Substitutions in a minibinder against a Tol-pal system-associated acyl-CoA thioesterase

The target is a bacterial Tol-pal system-associated acyl-CoA thioesterase.

Target sequence: MFSHSVRIYWEDTDAGGVVYHAQYVAFLERARSEWMRAQGYGQDLLRREYGLLFAVRAMQLDFLKPARLDDALEVTARVRECRRASLVFGQQIRRGPDLLLTAQVRVAALGIDFRPAPIPQPLYDELNALVENDE

Starting binder sequence: GYKVEVDDKGMTVTTPKGKVYILFGDAEEKFKKKLEKEGPKIIEKLLKEVMNEVMDEIDAEVEAEEAQ

The predicted pose of the binder on its target:
Amino acid sequence: MFSHSVRIYWEDTDAGGVVYHAQYVAFLERARSEWMRAQGYGQDLLRREYGLLFAVRAMQLDFLKPARLDDALEVTARVRECRRASLVFGQQIRRGPDLLLTAQVRVAALGIDFRPAPIPQPLYDELNALVENDE
Amino acid sequence: GYKVEVDDKGMTVTTPKGKVYILFGDAEEKFKKKLEKEGPKIIEKLLKEVMNEVMDEIDAEVEAEEAQ
Repeated sequence: MFSHSVRIYWEDTDAGGVVYHAQYVAFLERARSEWMRAQGYGQDLLRREYGLLFAVRAMQLDFLKPARLDDALEVTARVRECRRASLVFGQQIRRGPDLLLTAQVRVAALGIDFRPAPIPQPLYDELNALVENDE
Repeated sequence: GYKVEVDDKGMTVTTPKGKVYILFGDAEEKFKKKLEKEGPKIIEKLLKEVMNEVMDEIDAEVEAEEAQ
């Protein structure tokens, strides 16, 4: 399973060492970007070669347990749905065996004019083959 | 109850149970319109509807173009 590692530093937390909710959103984004890169599709390549960018339209987050200073986190990412111009990512943030957060992230494929654009067929085929159900 | 934060980046809605929804761009605007029409009593239902509808519209627009 794909995972992106994050260490919590003071900059991620309030004075009491508890991670800001906004930081989780940033961690989730990094994990999605690195997941796409691992498939061979870094953000700059997508823009230059395909005129394509992905933009988040909505997120659902369930905060189960807080992360704190010096925690070592694993941020997962997997594709739950792949449609013609959109993706749904399922993501988790874990600290060892502890599940801290779950997320469902709905992402649109856009052209350089920031209007919906089709996911290029080679990329679509790869993403669709990687769709993982919760069965 | 519900906590709503709106800034230049988007809209964040936190439910009484602590679940967080974040809406960007068209999703934010569509939610505001639905909330004005239907009122605040069904906020979480409206959030889910908006998220699905925006994604369906995005895909349908591209699929219609490709069918031509």

All structures and binding changes described here are computed predictions, not laboratory measurements.

In the first step, the binder bearing Phe24Asp, Val54Glu and Val62Glu is predicted to stick less well than the starting design, the initial running best. Asp24 and Glu54 both form salt bridges with target Arg57, but position 24, on the binder's third strand, stops packing against target Val56 and Met59. On the second helix, Glu62 only grazes target Pro118, whereas valine lay against Ala85 and Pro116 through Pro118. The new charge pairs apparently do not repay the lost nonpolar contact.

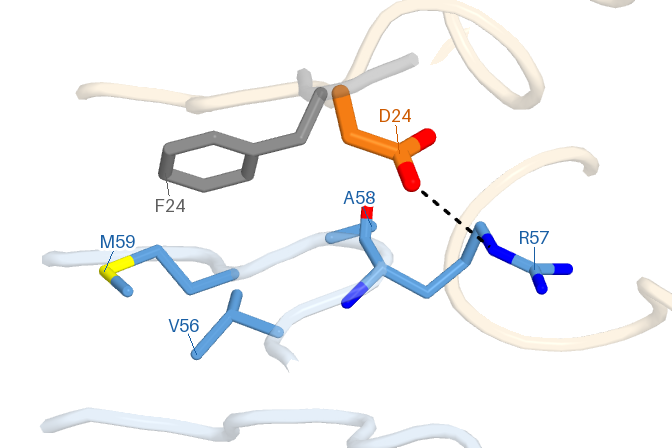
Phe24Asp beside target Val56, Arg57 and Met59, with the old side chain gray, the new one orange and target residues blue. In every panel, a dashed line is a polar contact in that particular model; the description keeps to bonds found in a majority of the models.

With Met51Gln, Val54His and Val62Arg installed, the binder is predicted to be far inferior to the running best. The complex cannot be placed reliably, so the new contacts are unknown. The original helix residues packed against target Ala58, Gln60 and Arg106 (Met51), Arg57 (Val54) and the proline-containing loop (Val62). Making them all polar plausibly weakens the helix's hold.

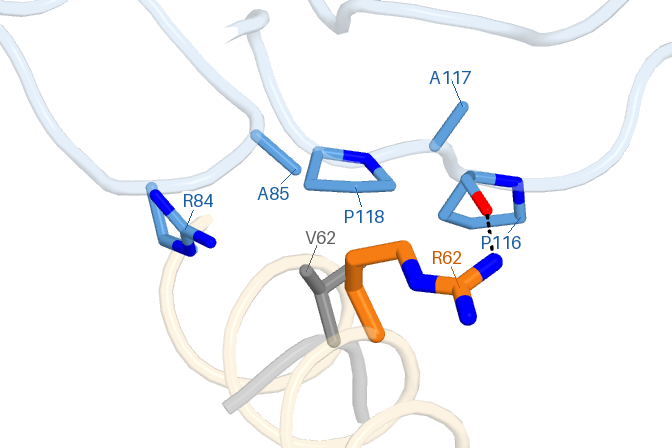
Val62Arg near target Arg84, Ala85 and Pro116 through Pro118.

Ile58Met, Glu61Met and Glu63Gln together amount to a predicted loss for binding. Both methionines touch target Pro116, but position 58 no longer reaches Ala85, and Gln63 gives up the contact with target Arg84. Binder Asp59 also loses its hydrogen bonds to target Ser86, suggesting that this stretch of helix sits less snugly.

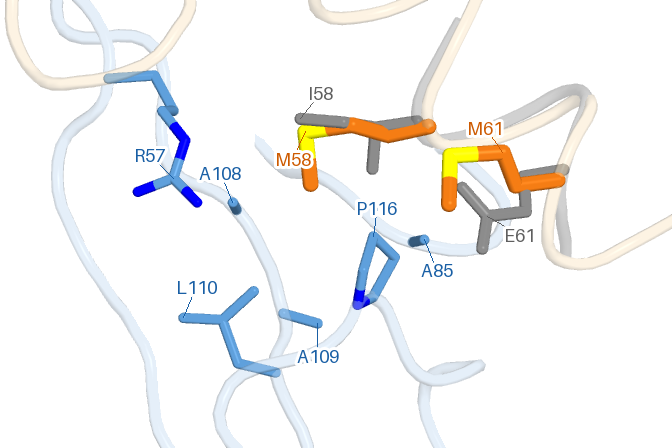
Ile58Met and Glu61Met near target Ala85, Ala108 and Pro116.

As a result of Ile22Arg, Met51Gln and Asn52Gly, predicted affinity decreases sharply. No dependable binding arrangement emerges. In the running best, Ile22 packs against target Met59 and pairs with its backbone, while Asn52 hydrogen-bonds to target Arg106. A charge at the nonpolar strand contact or a flexible glycine in the helix could each contribute.

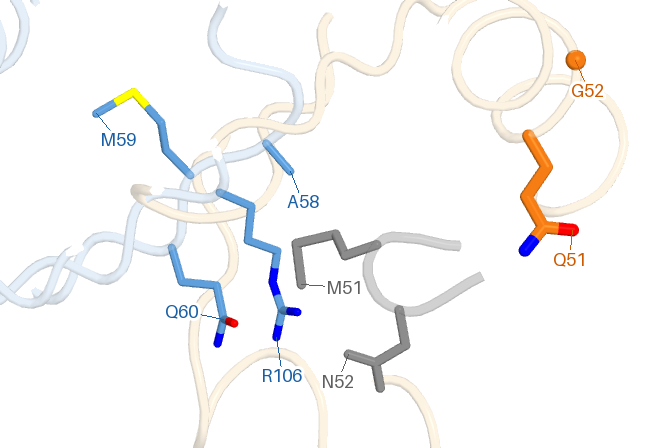
Met51Gln and Asn52Gly, laid onto the earlier design's pose, near target Ala58, Gln60 and Arg106.

The binder bearing Phe24His, Met51Lys and Asp56Lys is expected to stick much less well than the running best. Its position on the target is uncertain. The substitutions remove hydrophobic side chains and the acid that paired with target Arg83, and the lysines would probably be repelled by Arg83 and Arg106.

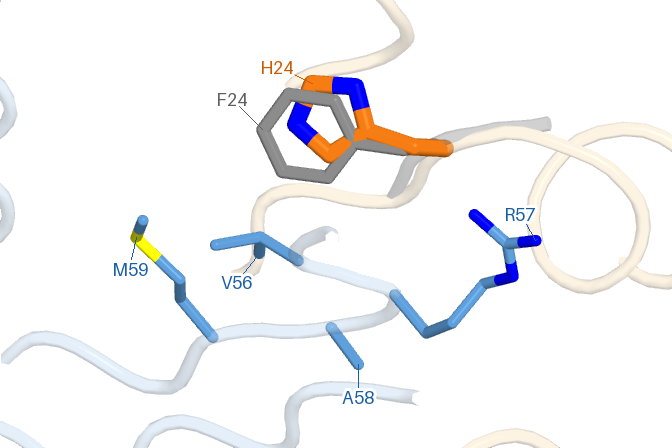
Phe24His beside target Val56, Arg57 and Met59.

With Tyr21Phe, Glu61Arg and Glu66Lys installed, the binder is modelled as inferior. The new contacts cannot be read with confidence. Previously Tyr21 lay against target Gln60, Glu61 touched Pro116 and Glu66 formed a salt bridge with Arg84. Reversing helix charges near an arginine-rich surface is a likely cost, although the missing tyrosine hydroxyl may also matter.

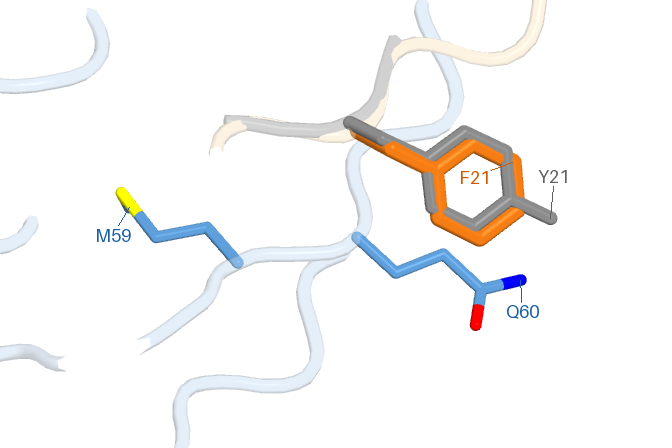
Tyr21Phe beside target Met59 and Gln60.

Lys19Tyr, Ile22Val and Asp56Glu register as a computed loss for binding. Tyr19 gains packing against target Asp62, and Val22 keeps the contacts with Met59. Glu56 retains its charge but loses the salt bridge to target Arg83, while binder Glu65 gains one with Arg115. Side-chain length may therefore matter at position 56, as may the smaller bulk at 22.

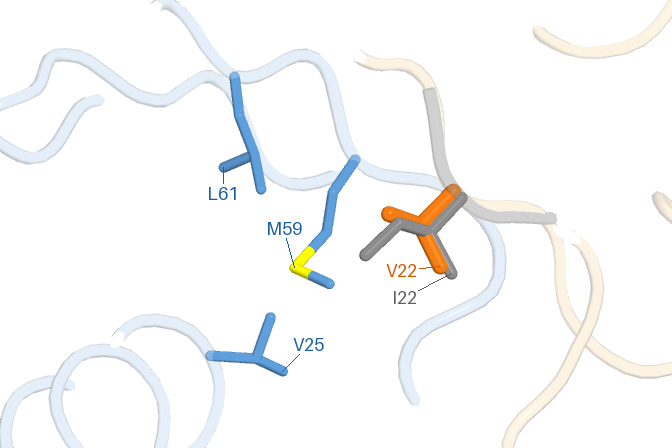
Ile22Val near target Val25, Met59 and Leu61.

Following Phe24Leu, Met51Glu and Glu66Tyr, predicted affinity decreases. Leu24 still packs against target Val56 and Arg57 but falls short of Met59. Glu51 adds a hydrogen bond to target Gln60 and a salt bridge to Arg106, while Tyr66 trades its predecessor's salt bridge with Arg84 for added packing on Pro118. Position 51 can thus hold an acid without dislodging the binder, though the combination brings no benefit.

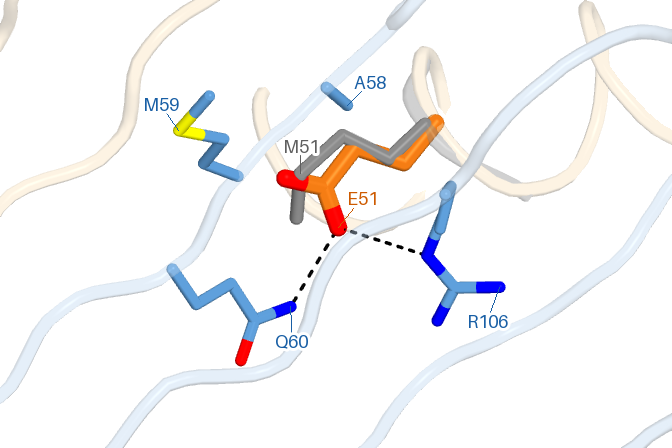
Met51Glu near target Ala58, Gln60 and Arg106.

The binder bearing Leu23Trp, Asp59Trp and Glu63Gln is predicted to stick far worse than the running best. The model finds no convincing placement for it. Leu23 made little contact, but Asp59 formed a salt bridge with target Arg83 and hydrogen bonds with Ala85 and Ser86. Tryptophan cannot reproduce that network and may crowd the loop, and Gln63 removes an acid near target Arg84.

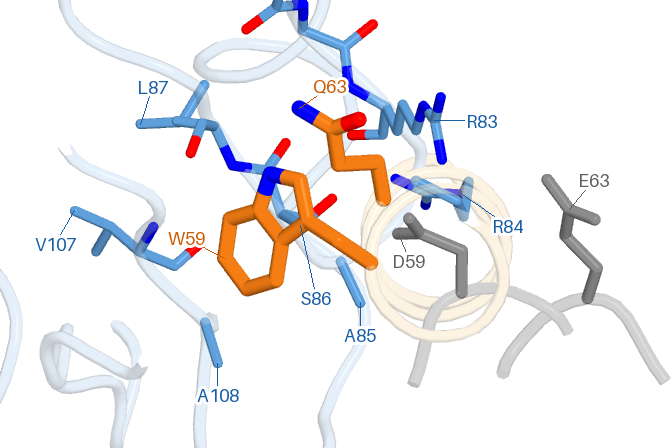
Asp59Trp and Glu63Gln, laid onto the earlier design's pose, near target Arg83 through Ser86.

With Val20Tyr, Met51Glu and Val62Phe installed, the binder is expected to prove much inferior. Its binding geometry is unresolved. Val20 packed against target Leu61 and Phe63, and Val62 against Ala85 and Pro116 through Pro118. Since Glu51 was accommodated earlier, the aromatic rings may be too bulky for these sites, but no substitution is tested alone.

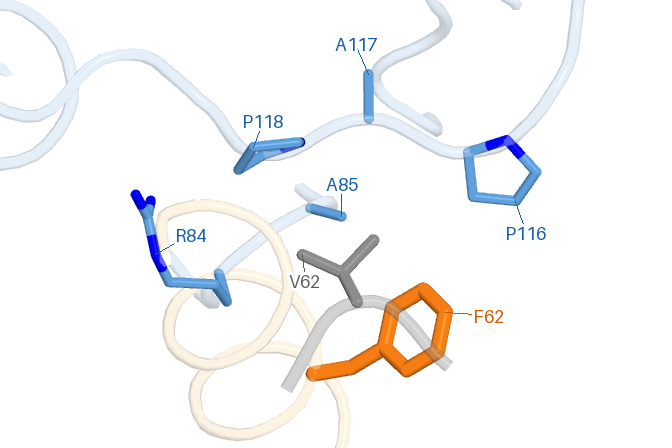
Val62Phe, laid onto the earlier design's pose, near target Ala85 and Pro116 through Pro118.

Leu23Phe, Ile42Gly and Glu63Asp amount to a large predicted gain for binding, and all are carried forward in the new running best. Phe23 packs against target Ala58, which leucine only brushed, and Asp63 turns a packing contact with target Arg84 into a salt bridge. Binder Met51 gains a backbone hydrogen bond to target Arg106 as Asn52 loses its bond there. Position 42, in a binder loop, has no persistent target contact before or after, so any effect is presumably indirect. The credit belongs to the set.

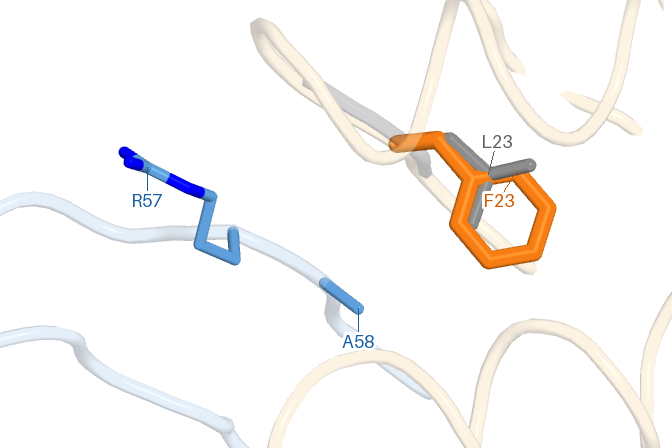
Leu23Phe beside target Arg57 and Ala58.

As a result of Ile22Thr, Phe23Leu and Phe24Arg, computed affinity decreases steeply. The binder no longer settles into a trustworthy position. These consecutive strand residues covered target Val56 through Met59. The substitutions reduce that hydrophobic cover and put a positive charge beside target Arg57, which may undermine the strand pairing.

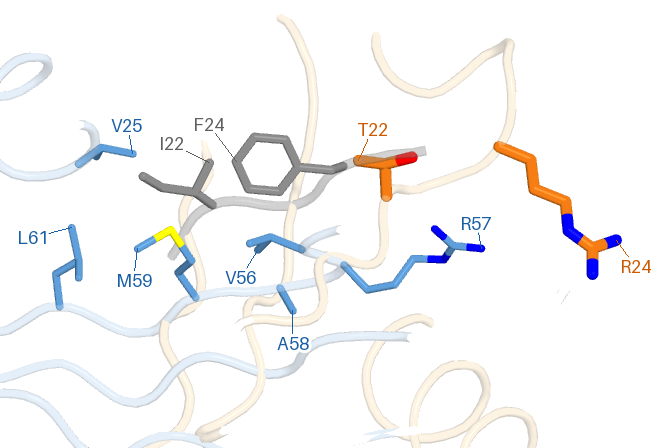
Phe24Arg and Ile22Thr, laid onto the earlier design's pose, near target Val56 through Met59.

The binder bearing Gly18Ala, Asp26Ser and Val54Ala is predicted to stick much more weakly than the running best. Its placement is doubtful. Val54 packed against target Arg57 and Arg106, which alanine may be too short to reach. Gly18 and Asp26 scarcely met the target, so the contacts do not fully explain so large a change.

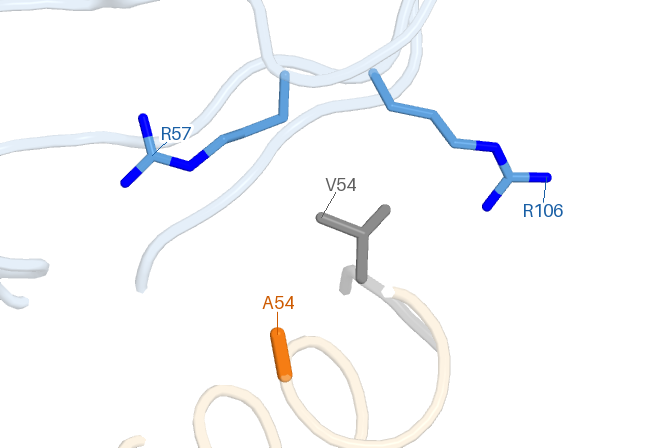
Val54Ala, laid onto the earlier design's pose, near target Arg57 and Arg106.

With Lys19Gln, Val20Lys and Asp26Arg installed, the binder is predicted to be superior, and it becomes the running best with all these substitutions retained. Gln19 adds a hydrogen bond to target Asp62. Lys20 keeps the backbone bond to target Leu61 and the packing on Phe63, and now reaches His21. Arg26, on the first helix, packs against target Arg57 despite their like charges, as do binder Ala27 and Ile58. Binder Tyr21 also gains a hydrogen bond to target Gln60. The benefit plausibly comes from added contact at both ends of the strand.

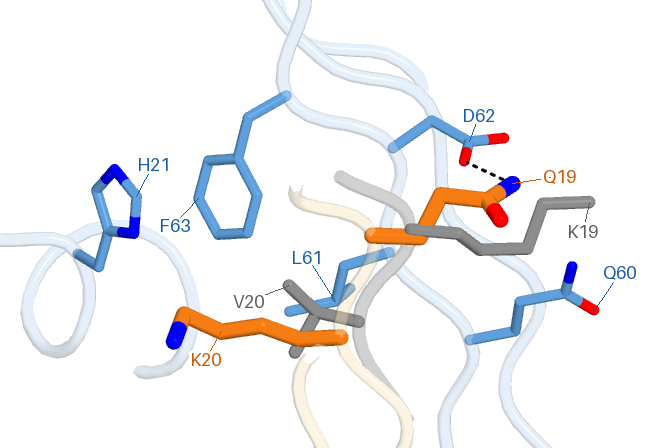
Val20Lys and Lys19Gln near target His21, Leu61, Asp62 and Phe63.

Lys20Glu, Ile22Thr and Glu29Ser come out as a large predicted loss for binding. Glu20 hydrogen-bonds to target His21 instead of packing against it, Thr22 keeps the contacts with Met59, and position 29 remains away from the interface. Elsewhere, binder Gln19 loses its hydrogen bond to target Asp62, and Arg26 and Ala27 leave target Arg57. Contacts gained in the previous step thus disappear, perhaps because the more polar strand seats differently.

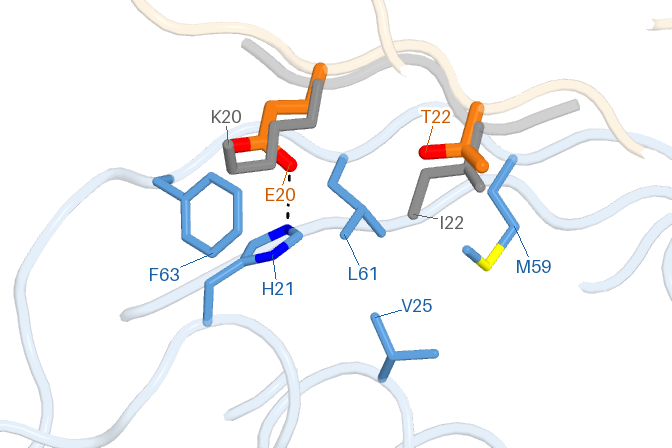
Lys20Glu and Ile22Thr near target His21, Met59, Leu61 and Phe63.

Following Tyr21Met, Val62Lys and Asp63Ser, predicted affinity decreases greatly. Met21 packs against target Gln60 without the tyrosine's hydrogen bond, and Ser63 loses the salt bridge to target Arg84. Lys62 keeps the loop contacts but brings a positive charge against that same arginine, which is probably unfavorable. The Gln19 hydrogen bond and the packing by Arg26 and Ala27 again disappear.

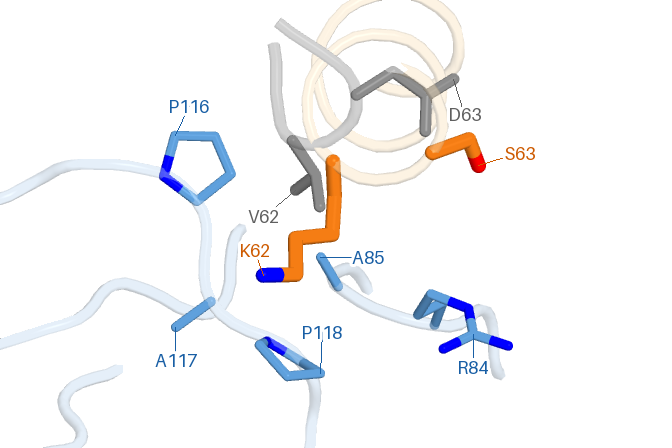
Val62Lys and Asp63Ser near target Arg84 and Pro116 through Pro118.

The binder bearing Met51Phe, Met55Ile and Glu61Phe is expected to stick far less well than the running best. No reliable complex is obtained. In the running best, Met51 lies against target Ala58 and Arg106, Met55 against Arg83, Ser86 through Val88 and Arg106, and Glu61 pairs with Arg57. Stiffer side chains may fit less well than flexible methionine, and phenylalanine cannot supply the salt bridge.

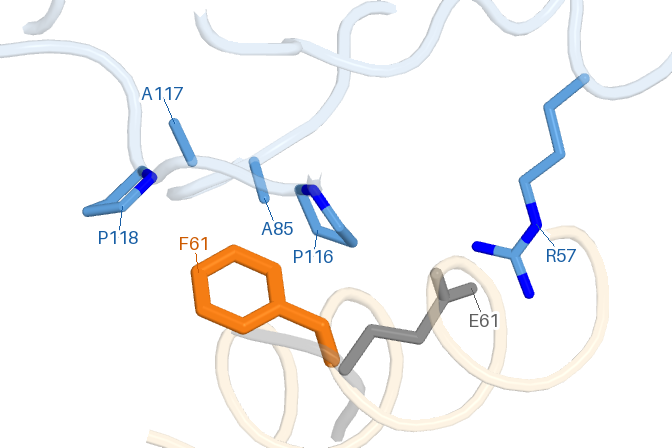
Glu61Phe near target Arg57 and Pro116.

With Phe23Ile, Ala27Asp and Asp56Ser installed, the binder is modelled as much inferior. Ile23 makes only marginal contact with target Ala58, and Ser56 loses the salt bridge to Arg83. Asp27 gains a salt bridge with target Arg57, but binder Glu61 loses its own and Arg26 stops packing there. The new acid seems to displace existing partners of Arg57 rather than add to them.

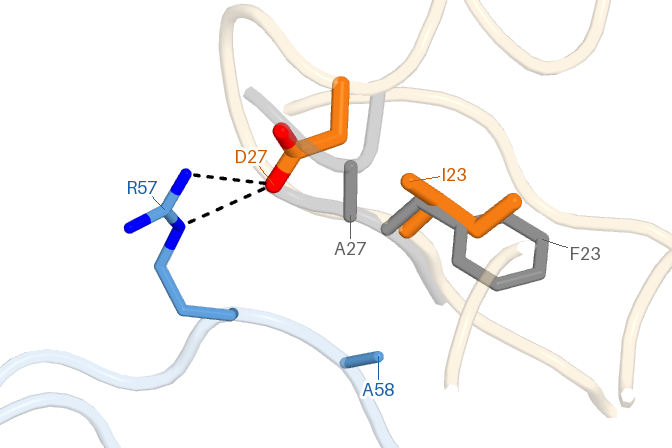
Phe23Ile and Ala27Asp beside target Arg57 and Ala58.

The best design overall carries Lys19Gln, Val20Lys, Leu23Phe, Asp26Arg, Ile42Gly and Glu63Asp. It is predicted to bind far better than the starting design, with a confidently modelled interface.

Final binder sequence: GYKVEVDDKGMTVTTPKGQKYIFFGRAEEKFKKKLEKEGPKGIEKLLKEVMNEVMDEIDAEVDAEEAQ

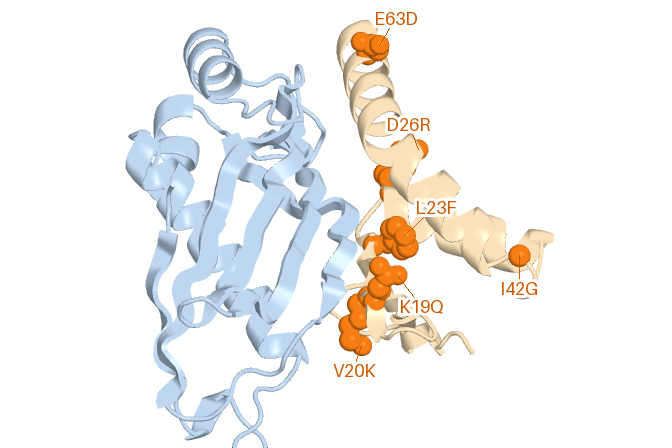
The whole final complex, with the target pale blue, the binder pale orange and side chains that differ from the start as orange spheres.

Every step combines substitutions, so preferences at single positions are inferences. The predictions favor a binder strand whose residues 20, 22 and 24 pair through the backbone with target Leu61, Met59 and Arg57. Along it they favor hydrophobic Ile22, Phe23 and Phe24, hydrogen-bonding Gln19 and Tyr21, and a long side chain such as Lys20 reaching target His21 and Phe63. Just beyond it, Arg26 and a small Ala27 pack against target Arg57.

On the second helix, the predictions favor flexible methionines at 51 and 55 and branched nonpolar residues at 54, 58 and 62, with a compact valine at 62 against target Pro116 through Pro118. Acids flank this face: Asp56 and Asp59 pair with target Arg83, Asp63 and Glu66 with Arg84, Glu61 with Arg57, and Glu65 with Arg115. The predictions disfavor removing or reversing these charges, placing bulky rings at 20, 59 or 62, and giving up nonpolar packing to gain another salt bridge.